# Fitting a nanobody to an acidic helical face of mitochondrial ribosomal protein L50

How can a binder cover acidic side chains without leaving them stranded away from water? That was the problem posed by this site on 39S ribosomal protein L50, where glutamates and an aspartate lay among leucines, tyrosines and a methionine on a mostly helical surface.

Target sequence: MNIFAIEGDNNKIDWVKSAQSQDNYRVVKMILESTQMLCCALNELAGAQITPYRSTHKNHPSTKWVRESSANFEALVEHTMAMLDEYTERFGKVHKCYYVLEQCLEVYDASLFPKQEPTRLPLAMPPHFQSDNIIESYRKFYASKPRMRYPQDKVPDWFLKHRGEKPFDIIKRIK

Starting nanobody: QVQLQESGGGLVQPGGSLRLSCAASGTILSENSNGWYRQAPGKERELVASIRRVGYTHYAESVEGRFTISRDNVKNTLYLQMNSLKPEDTAMYYCRDITAFSWGQGTQVTVSS

Backbone model:
């Protein structure tokens, strides 16, 4: 369960660009995981299952962060919607989690959350990737993943820098 | 600050049409996902139609084929064209900039039986 904060400036996370910079496998996988975290947040705060997905991994640091404040929840919504947009642009399809997200947004109530202000995103990664810079930590961790497949025009420069000699797949554009 | 101003509601006969408008300021609708929601008396608020930044639209099953959501990026305005109106469409209709978590004040649509 990760929220890949891989784009931004001076520890200010760019949630839309972070979604757009993900490879094809993460765009698909992270939509499901993010939607599960959004459902878990609303269910746990409501004290009942009010969303289509059951609460899972509710003690994971990322899952706890999402329900810690309404600002954190809203940031993950922005990030998830951007991943859904990437899914549609890259694959020409609508991911089923879009409809789950719509249902979450129907029942969302910011007043249910214990805080309204953003809190620091946890570094949910092995310690050797961790530093004081959230984005740099997640970039190093992201670039270490064994299975990567990028559209030719979506490969970030920082990914190439951190990836080094570790291979990854590139999909060429079709005319 | 985000402001959303709905207009175009009113009283209409069954089978009639209305066009709702939502003028936005303090946000750029075309950069976000937007939607129309409705709430009938004694019922929960429900999504009627949404439009994503990438242009994909989605409709509640009850309005599919009768309602059309659209966006005018020059005027920064969201629309809902409602055709073949039924008494069960009677509700307060709300514009929402979904990504900005912002709501309009609502406009009443009443379909007389």

Residues were numbered sequentially along each chain, rather than by an antibody scheme. Every structure, and every verdict on whether a change helped, hurt or preserved binding, came from computation rather than measurement.

In the starting model, the nanobody's CDR2 loop met the target from Leu84 to Glu102, while CDR3 lay around the target's Glu74 and Leu105. This design was the current lead as we began.

## Serine 33 to aspartate, arginine 52 to proline

The pair was predicted to be severely damaging, and gave no reliable pose. In CDR1, Ser33 had rested against the target's Met81. In CDR2, Arg52 had formed a salt bridge with the target's Asp85, hydrogen-bonded to Thr88 and the Leu84 backbone, and packed against Leu84 and Tyr98. Proline could not supply those bonds, and aspartate added negative charge near an acidic surface, so either might have been responsible.

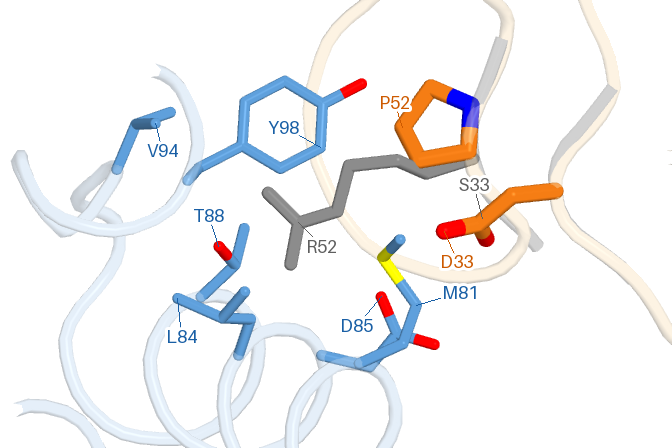
Aspartate 33 and proline 52 on the earlier pose near target Met81 and Asp85, with old side chains gray, new ones orange and target residues blue. Throughout, dashed lines are the polar contacts of just the one model drawn; the discussion ignores those that don't recur across predictions.

## Arginine 53 to methionine, threonine 99 to lysine

This candidate ranked far lower, and docked differently. Arg53 in CDR2 had paired with the target's Asp85, while Thr99 in CDR3 had grazed Glu78. Now methionine lay by the target's Glu74 and Ala110, and lysine bonded to the backbone of its Leu105. Losing the salt bridge may have loosened the original arrangement.

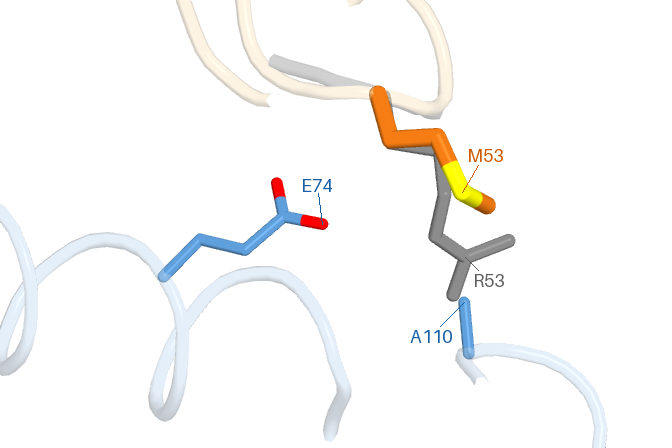
Arginine 53 to methionine near target Glu74 and Ala110, with the old binder laid onto the new pose.

## Arginine 52 to methionine, histidine 58 to asparagine

These CDR2 changes brought a large predicted loss. Met52 still packed against the target's Leu84 and Tyr98, but lacked arginine's polar bonds. His58 had touched the target's Tyr99 and hydrogen-bonded to Glu102, whereas asparagine engaged only Tyr99. Two acids thus lost partners, which packing apparently could not offset.

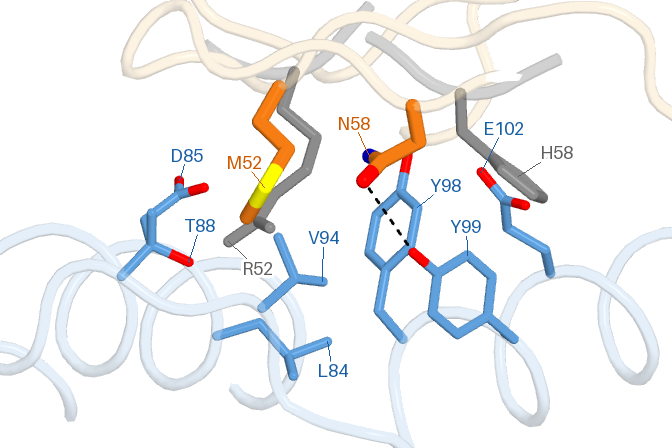
Methionine 52 and asparagine 58 among target Leu84, Asp85, Tyr98, Tyr99 and Glu102.

## Serine 33 to methionine, phenylalanine 101 to tyrosine

The combination was computed to be highly unfavorable, with no trustworthy pose. Phe101 in CDR3 had nestled among the target's Glu74, Val77, Leu105 and Tyr108. An added hydroxyl there, or a longer side chain facing the target's Met81, may have been hard to accommodate.

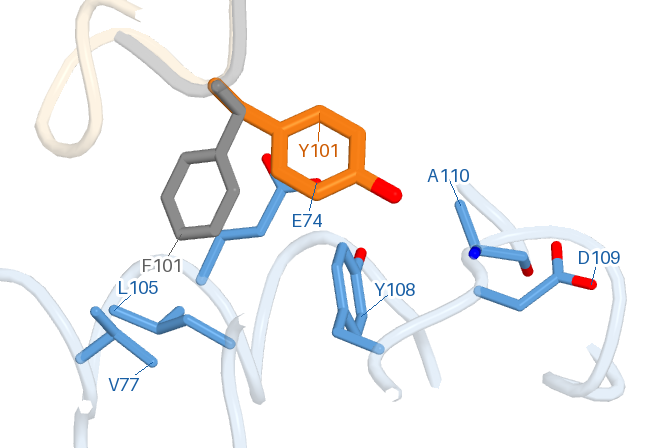
Phenylalanine 101 to tyrosine on the earlier pose, near target Val77, Leu105 and Tyr108.

## Phenylalanine 101 to leucine

This candidate was expected to be a much weaker binder. Leucine kept the contacts with the target's Glu74, Leu105 and Tyr108 but missed Val77. In this setting, the smaller side chain may have left the hydrophobic patch underfilled.

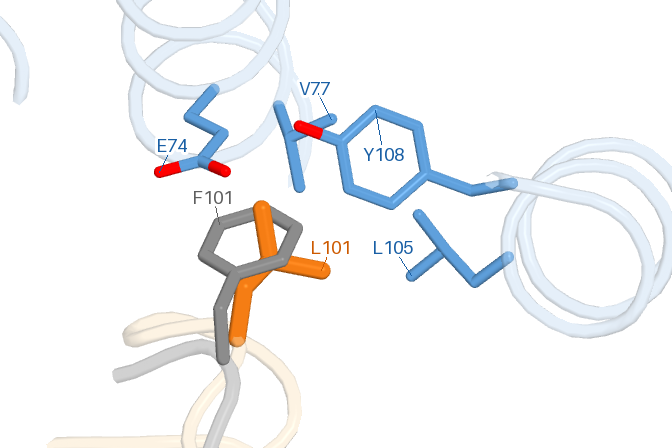
Phenylalanine 101 to leucine beside target Glu74, Val77, Leu105 and Tyr108.

## Arginine 53 to lysine, phenylalanine 101 to tryptophan

Together these ranked far lower, and no pose was convincing. Lysine retained the charge that had attracted the target's Asp85, but not arginine's flat bonding group. Tryptophan brought a larger ring to the patch around the target's Leu105. Their effects could not be separated.

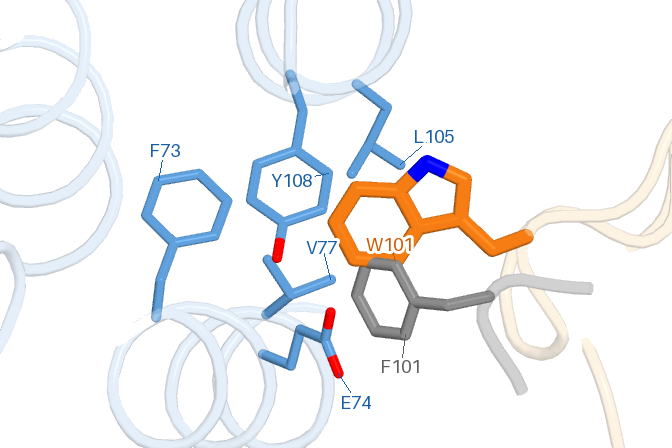
Phenylalanine 101 to tryptophan near target Phe73, Val77 and Leu105.

## Arginine 96 to tryptophan, phenylalanine 101 to tyrosine

A large predicted loss followed, and the docking was uncertain. Arg96 in CDR3 had hydrogen-bonded to the backbone of the target's Leu105, which a rigid tryptophan might not reach. Tyr101 had now appeared in two poor candidates, though never alone.

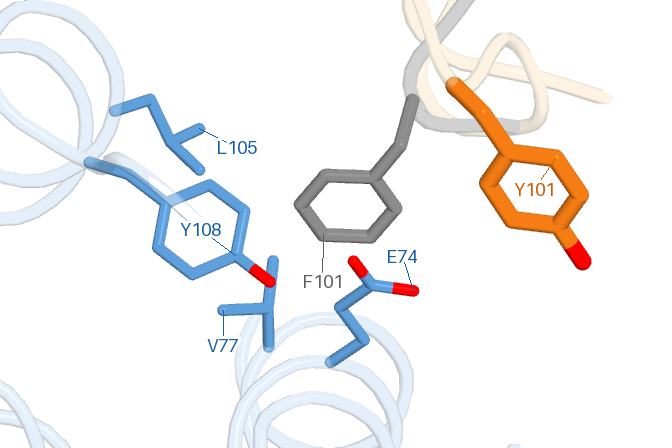
Phenylalanine 101 to tyrosine on the earlier pose, beside target Glu74 and Leu105.

## Serine 50 to glycine

Removing this CDR2 side chain was predicted to be very damaging. Serine had hydrogen-bonded to the target's Tyr98 and Glu102; glycine made no lasting contact. Framework residue Leu47 also lost its hold on the target's Glu106, suggesting that the small hydroxyl helped seat its neighbors.

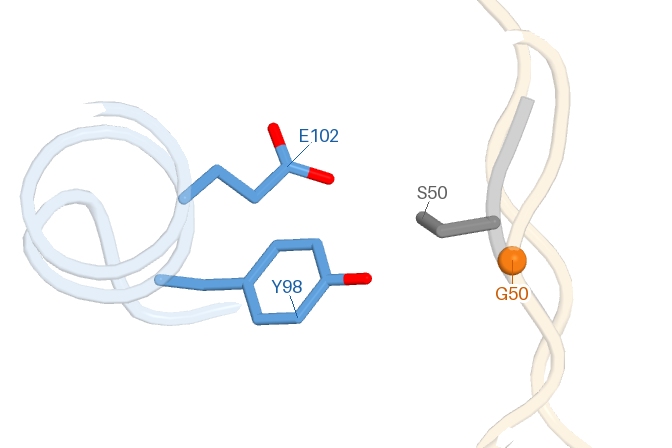
Serine 50 to glycine opposite target Tyr98 and Glu102.

## Serine 50 to asparagine

Asparagine also ranked far lower. It preserved hydrogen bonds to both of serine's partners, but the nanobody's His58 lost contact with the target's Glu102, and Leu47 stopped packing against Glu106. The larger amide seemed to keep its own bonds at its neighbors' expense.

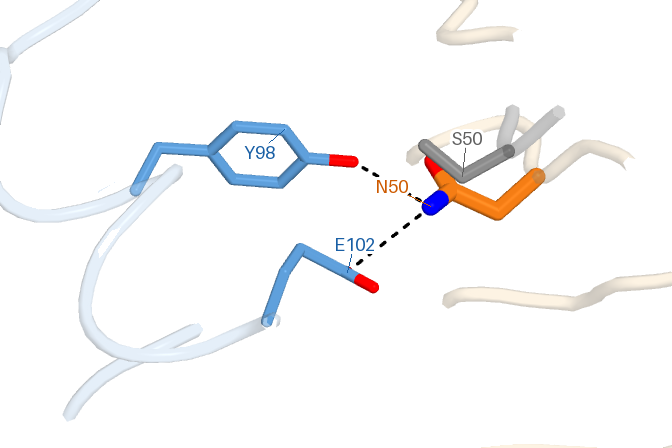
Serine 50 to asparagine beside target Tyr98 and Glu102.

## Serine 33 to asparagine

This change was computed to be unfavorable, though less severely. Where serine had packed against the target's Met81, asparagine only brushed Met81, Asp85 and Tyr98. The nanobody's Ile98 gained packing on Met81, but a larger polar group at 33 apparently fitted poorly.

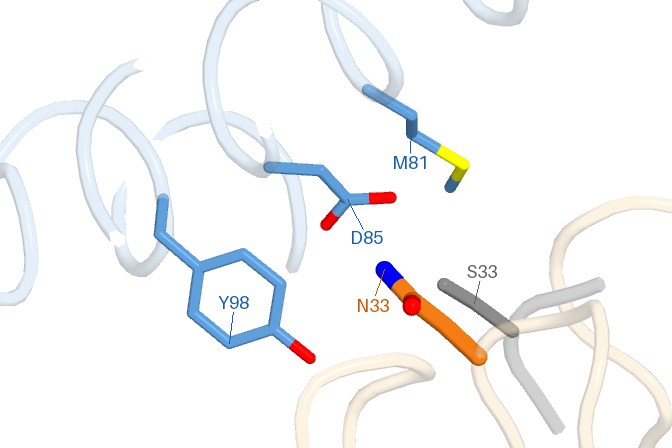
Serine 33 to asparagine near target Met81, Asp85 and Tyr98.

## Serine 33 to glutamine, tyrosine 56 to isoleucine

We saw a large predicted loss, without a dependable pose. Tyr56 in CDR2 had lain against the target's Val94 and Tyr98 and hydrogen-bonded to Tyr99. Isoleucine offered neither ring nor hydroxyl, while glutamine again enlarged position 33; either could have mattered.

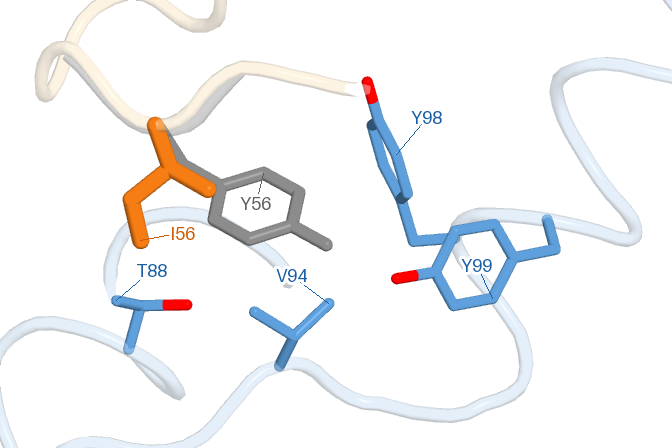
Tyrosine 56 to isoleucine near target Val94, Tyr98 and Tyr99.

## Serine 50 to tryptophan, histidine 58 to tryptophan

The double tryptophan was expected to be a far weaker binder, and its placement was unresolved. Both original residues had hydrogen-bonded to the target's Glu102. Two bulky rings probably crowded that polar network.

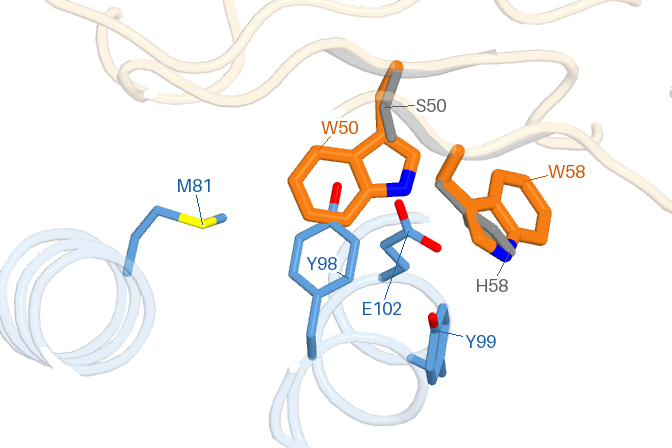
Tryptophans 50 and 58 on the earlier pose, around target Tyr98, Tyr99 and Glu102.

## Isoleucine 98 to phenylalanine

This CDR3 change was predicted to be advantageous. Isoleucine had scarcely reached the target's Met81 and Leu105, whereas phenylalanine packed against both, and the nanobody's Thr99 settled onto the target's Glu78. The ring plausibly filled a hydrophobic gap. This candidate became the current lead.

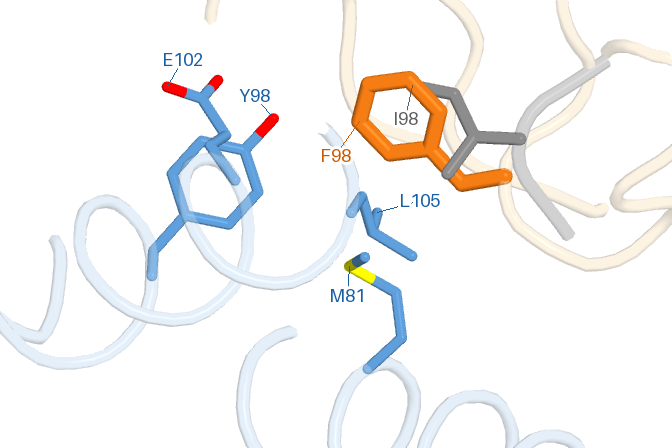
Isoleucine 98 to phenylalanine beside target Met81 and Leu105.

## Arginine 53 to tyrosine

Against the current lead, this ranked far lower and yielded no credible pose. With the nanobody's Phe98 in place, Arg53 had formed salt bridges to both Asp85 and Glu89 on the target. Neutral tyrosine could not balance those charges, a likely reason for the loss.

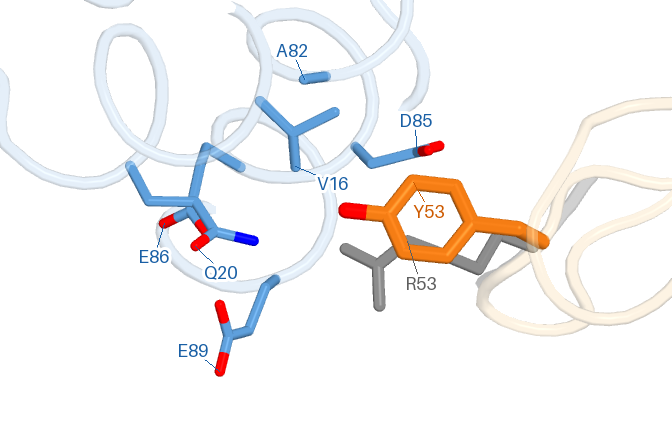
Arginine 53 to tyrosine near target Asp85, Glu86 and Glu89.

## Serine 33 to alanine, phenylalanine 101 to leucine

This pair produced a predicted gain and became the current lead, retaining Phe98. Alanine packed against the target's Met81 as serine had, and leucine again met Glu74, Leu105 and Tyr108 without Val77.

The contacts did not explain the gain, since leucine alone had fared badly earlier. Alanine's nonpolar methyl may have suited methionine, or the nanobody's Phe98 may have altered the fit at 101. Neither change could take the credit alone.

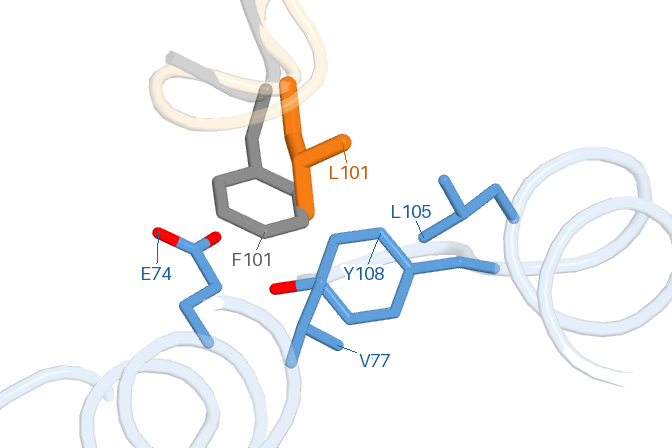
Phenylalanine 101 to leucine among target Glu74, Val77, Leu105 and Tyr108.

## Arginine 52 to lysine, leucine 101 to phenylalanine

These changes were computed to be strongly unfavorable, leaving the pose undetermined. Phenylalanine had worked in earlier leads, so suspicion fell on lysine, although it was not isolated. Its single amino group might not span the target's Leu84 backbone, Asp85 and Thr88 as arginine had.

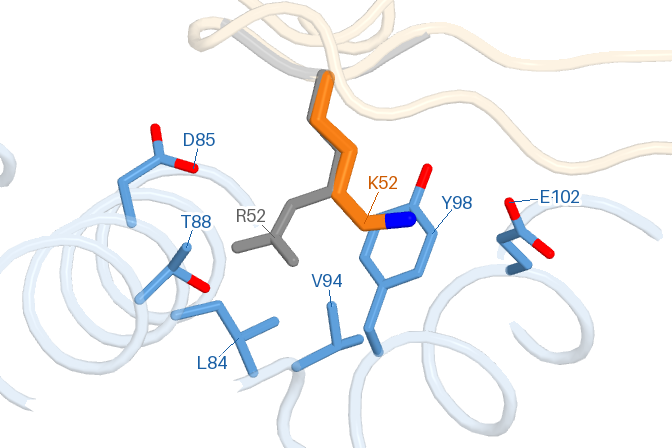
Arginine 52 to lysine on the earlier pose, near target Leu84, Asp85 and Thr88.

## Arginine 53 to asparagine

The result was a large predicted loss. The salt bridges to the target's Asp85 and Glu89 disappeared, and the nanobody adopted another pose, with asparagine hydrogen-bonded to the target's Glu74. Arginine 53 again appeared to help fix the orientation.

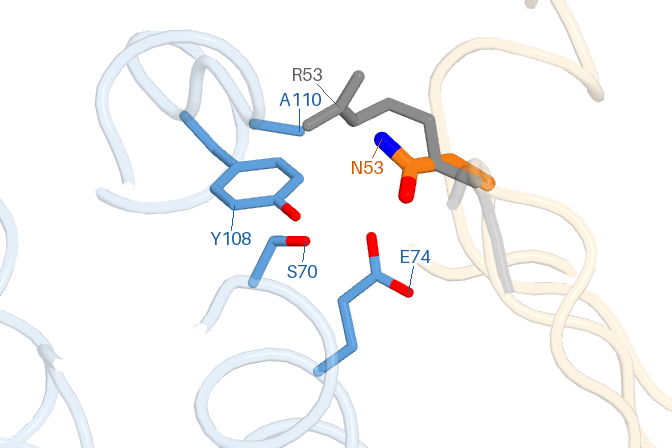
Arginine 53 to asparagine near target Glu74, with the old binder laid onto the new pose.

## What the target asked of a binder

The best design combined serine 33 to alanine, isoleucine 98 to phenylalanine and phenylalanine 101 to leucine. It ranked far higher than the start, with a confidently modelled interface.

Final nanobody: QVQLQESGGGLVQPGGSLRLSCAASGTILSENANGWYRQAPGKERELVASIRRVGYTHYAESVEGRFTISRDNVKNTLYLQMNSLKPEDTAMYYCRDFTALSWGQGTQVTVSS

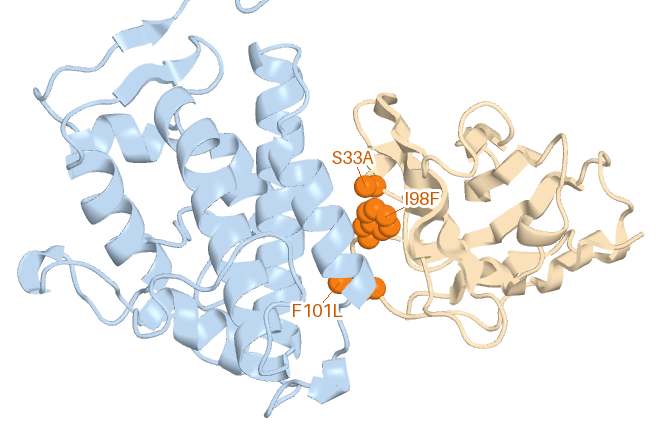
The final complex, with the target pale blue, the nanobody pale orange and changed side chains as orange spheres.

The predictions favored a polar CDR2: arginines at 52 and 53 facing the target's Asp85 and Glu89, with a small serine at 50 and histidine at 58 sharing its Glu102. The nanobody's Leu47, Val54, Tyr56 and Arg96 supplied further contacts, although none was tested alone.

They also favored closely fitted hydrophobic groups: phenylalanine at 98 across the target's Met81 and Leu105, a small residue at 33, and leucine at 101, which succeeded only alongside Ala33 and Phe98. They argued against replacing either CDR2 arginine, resizing Ser50, or enlarging positions 33 and 101 beyond their starting size. Added bulk paid off only at binder position 98, where the original side chain had fallen short of a hydrophobic surface.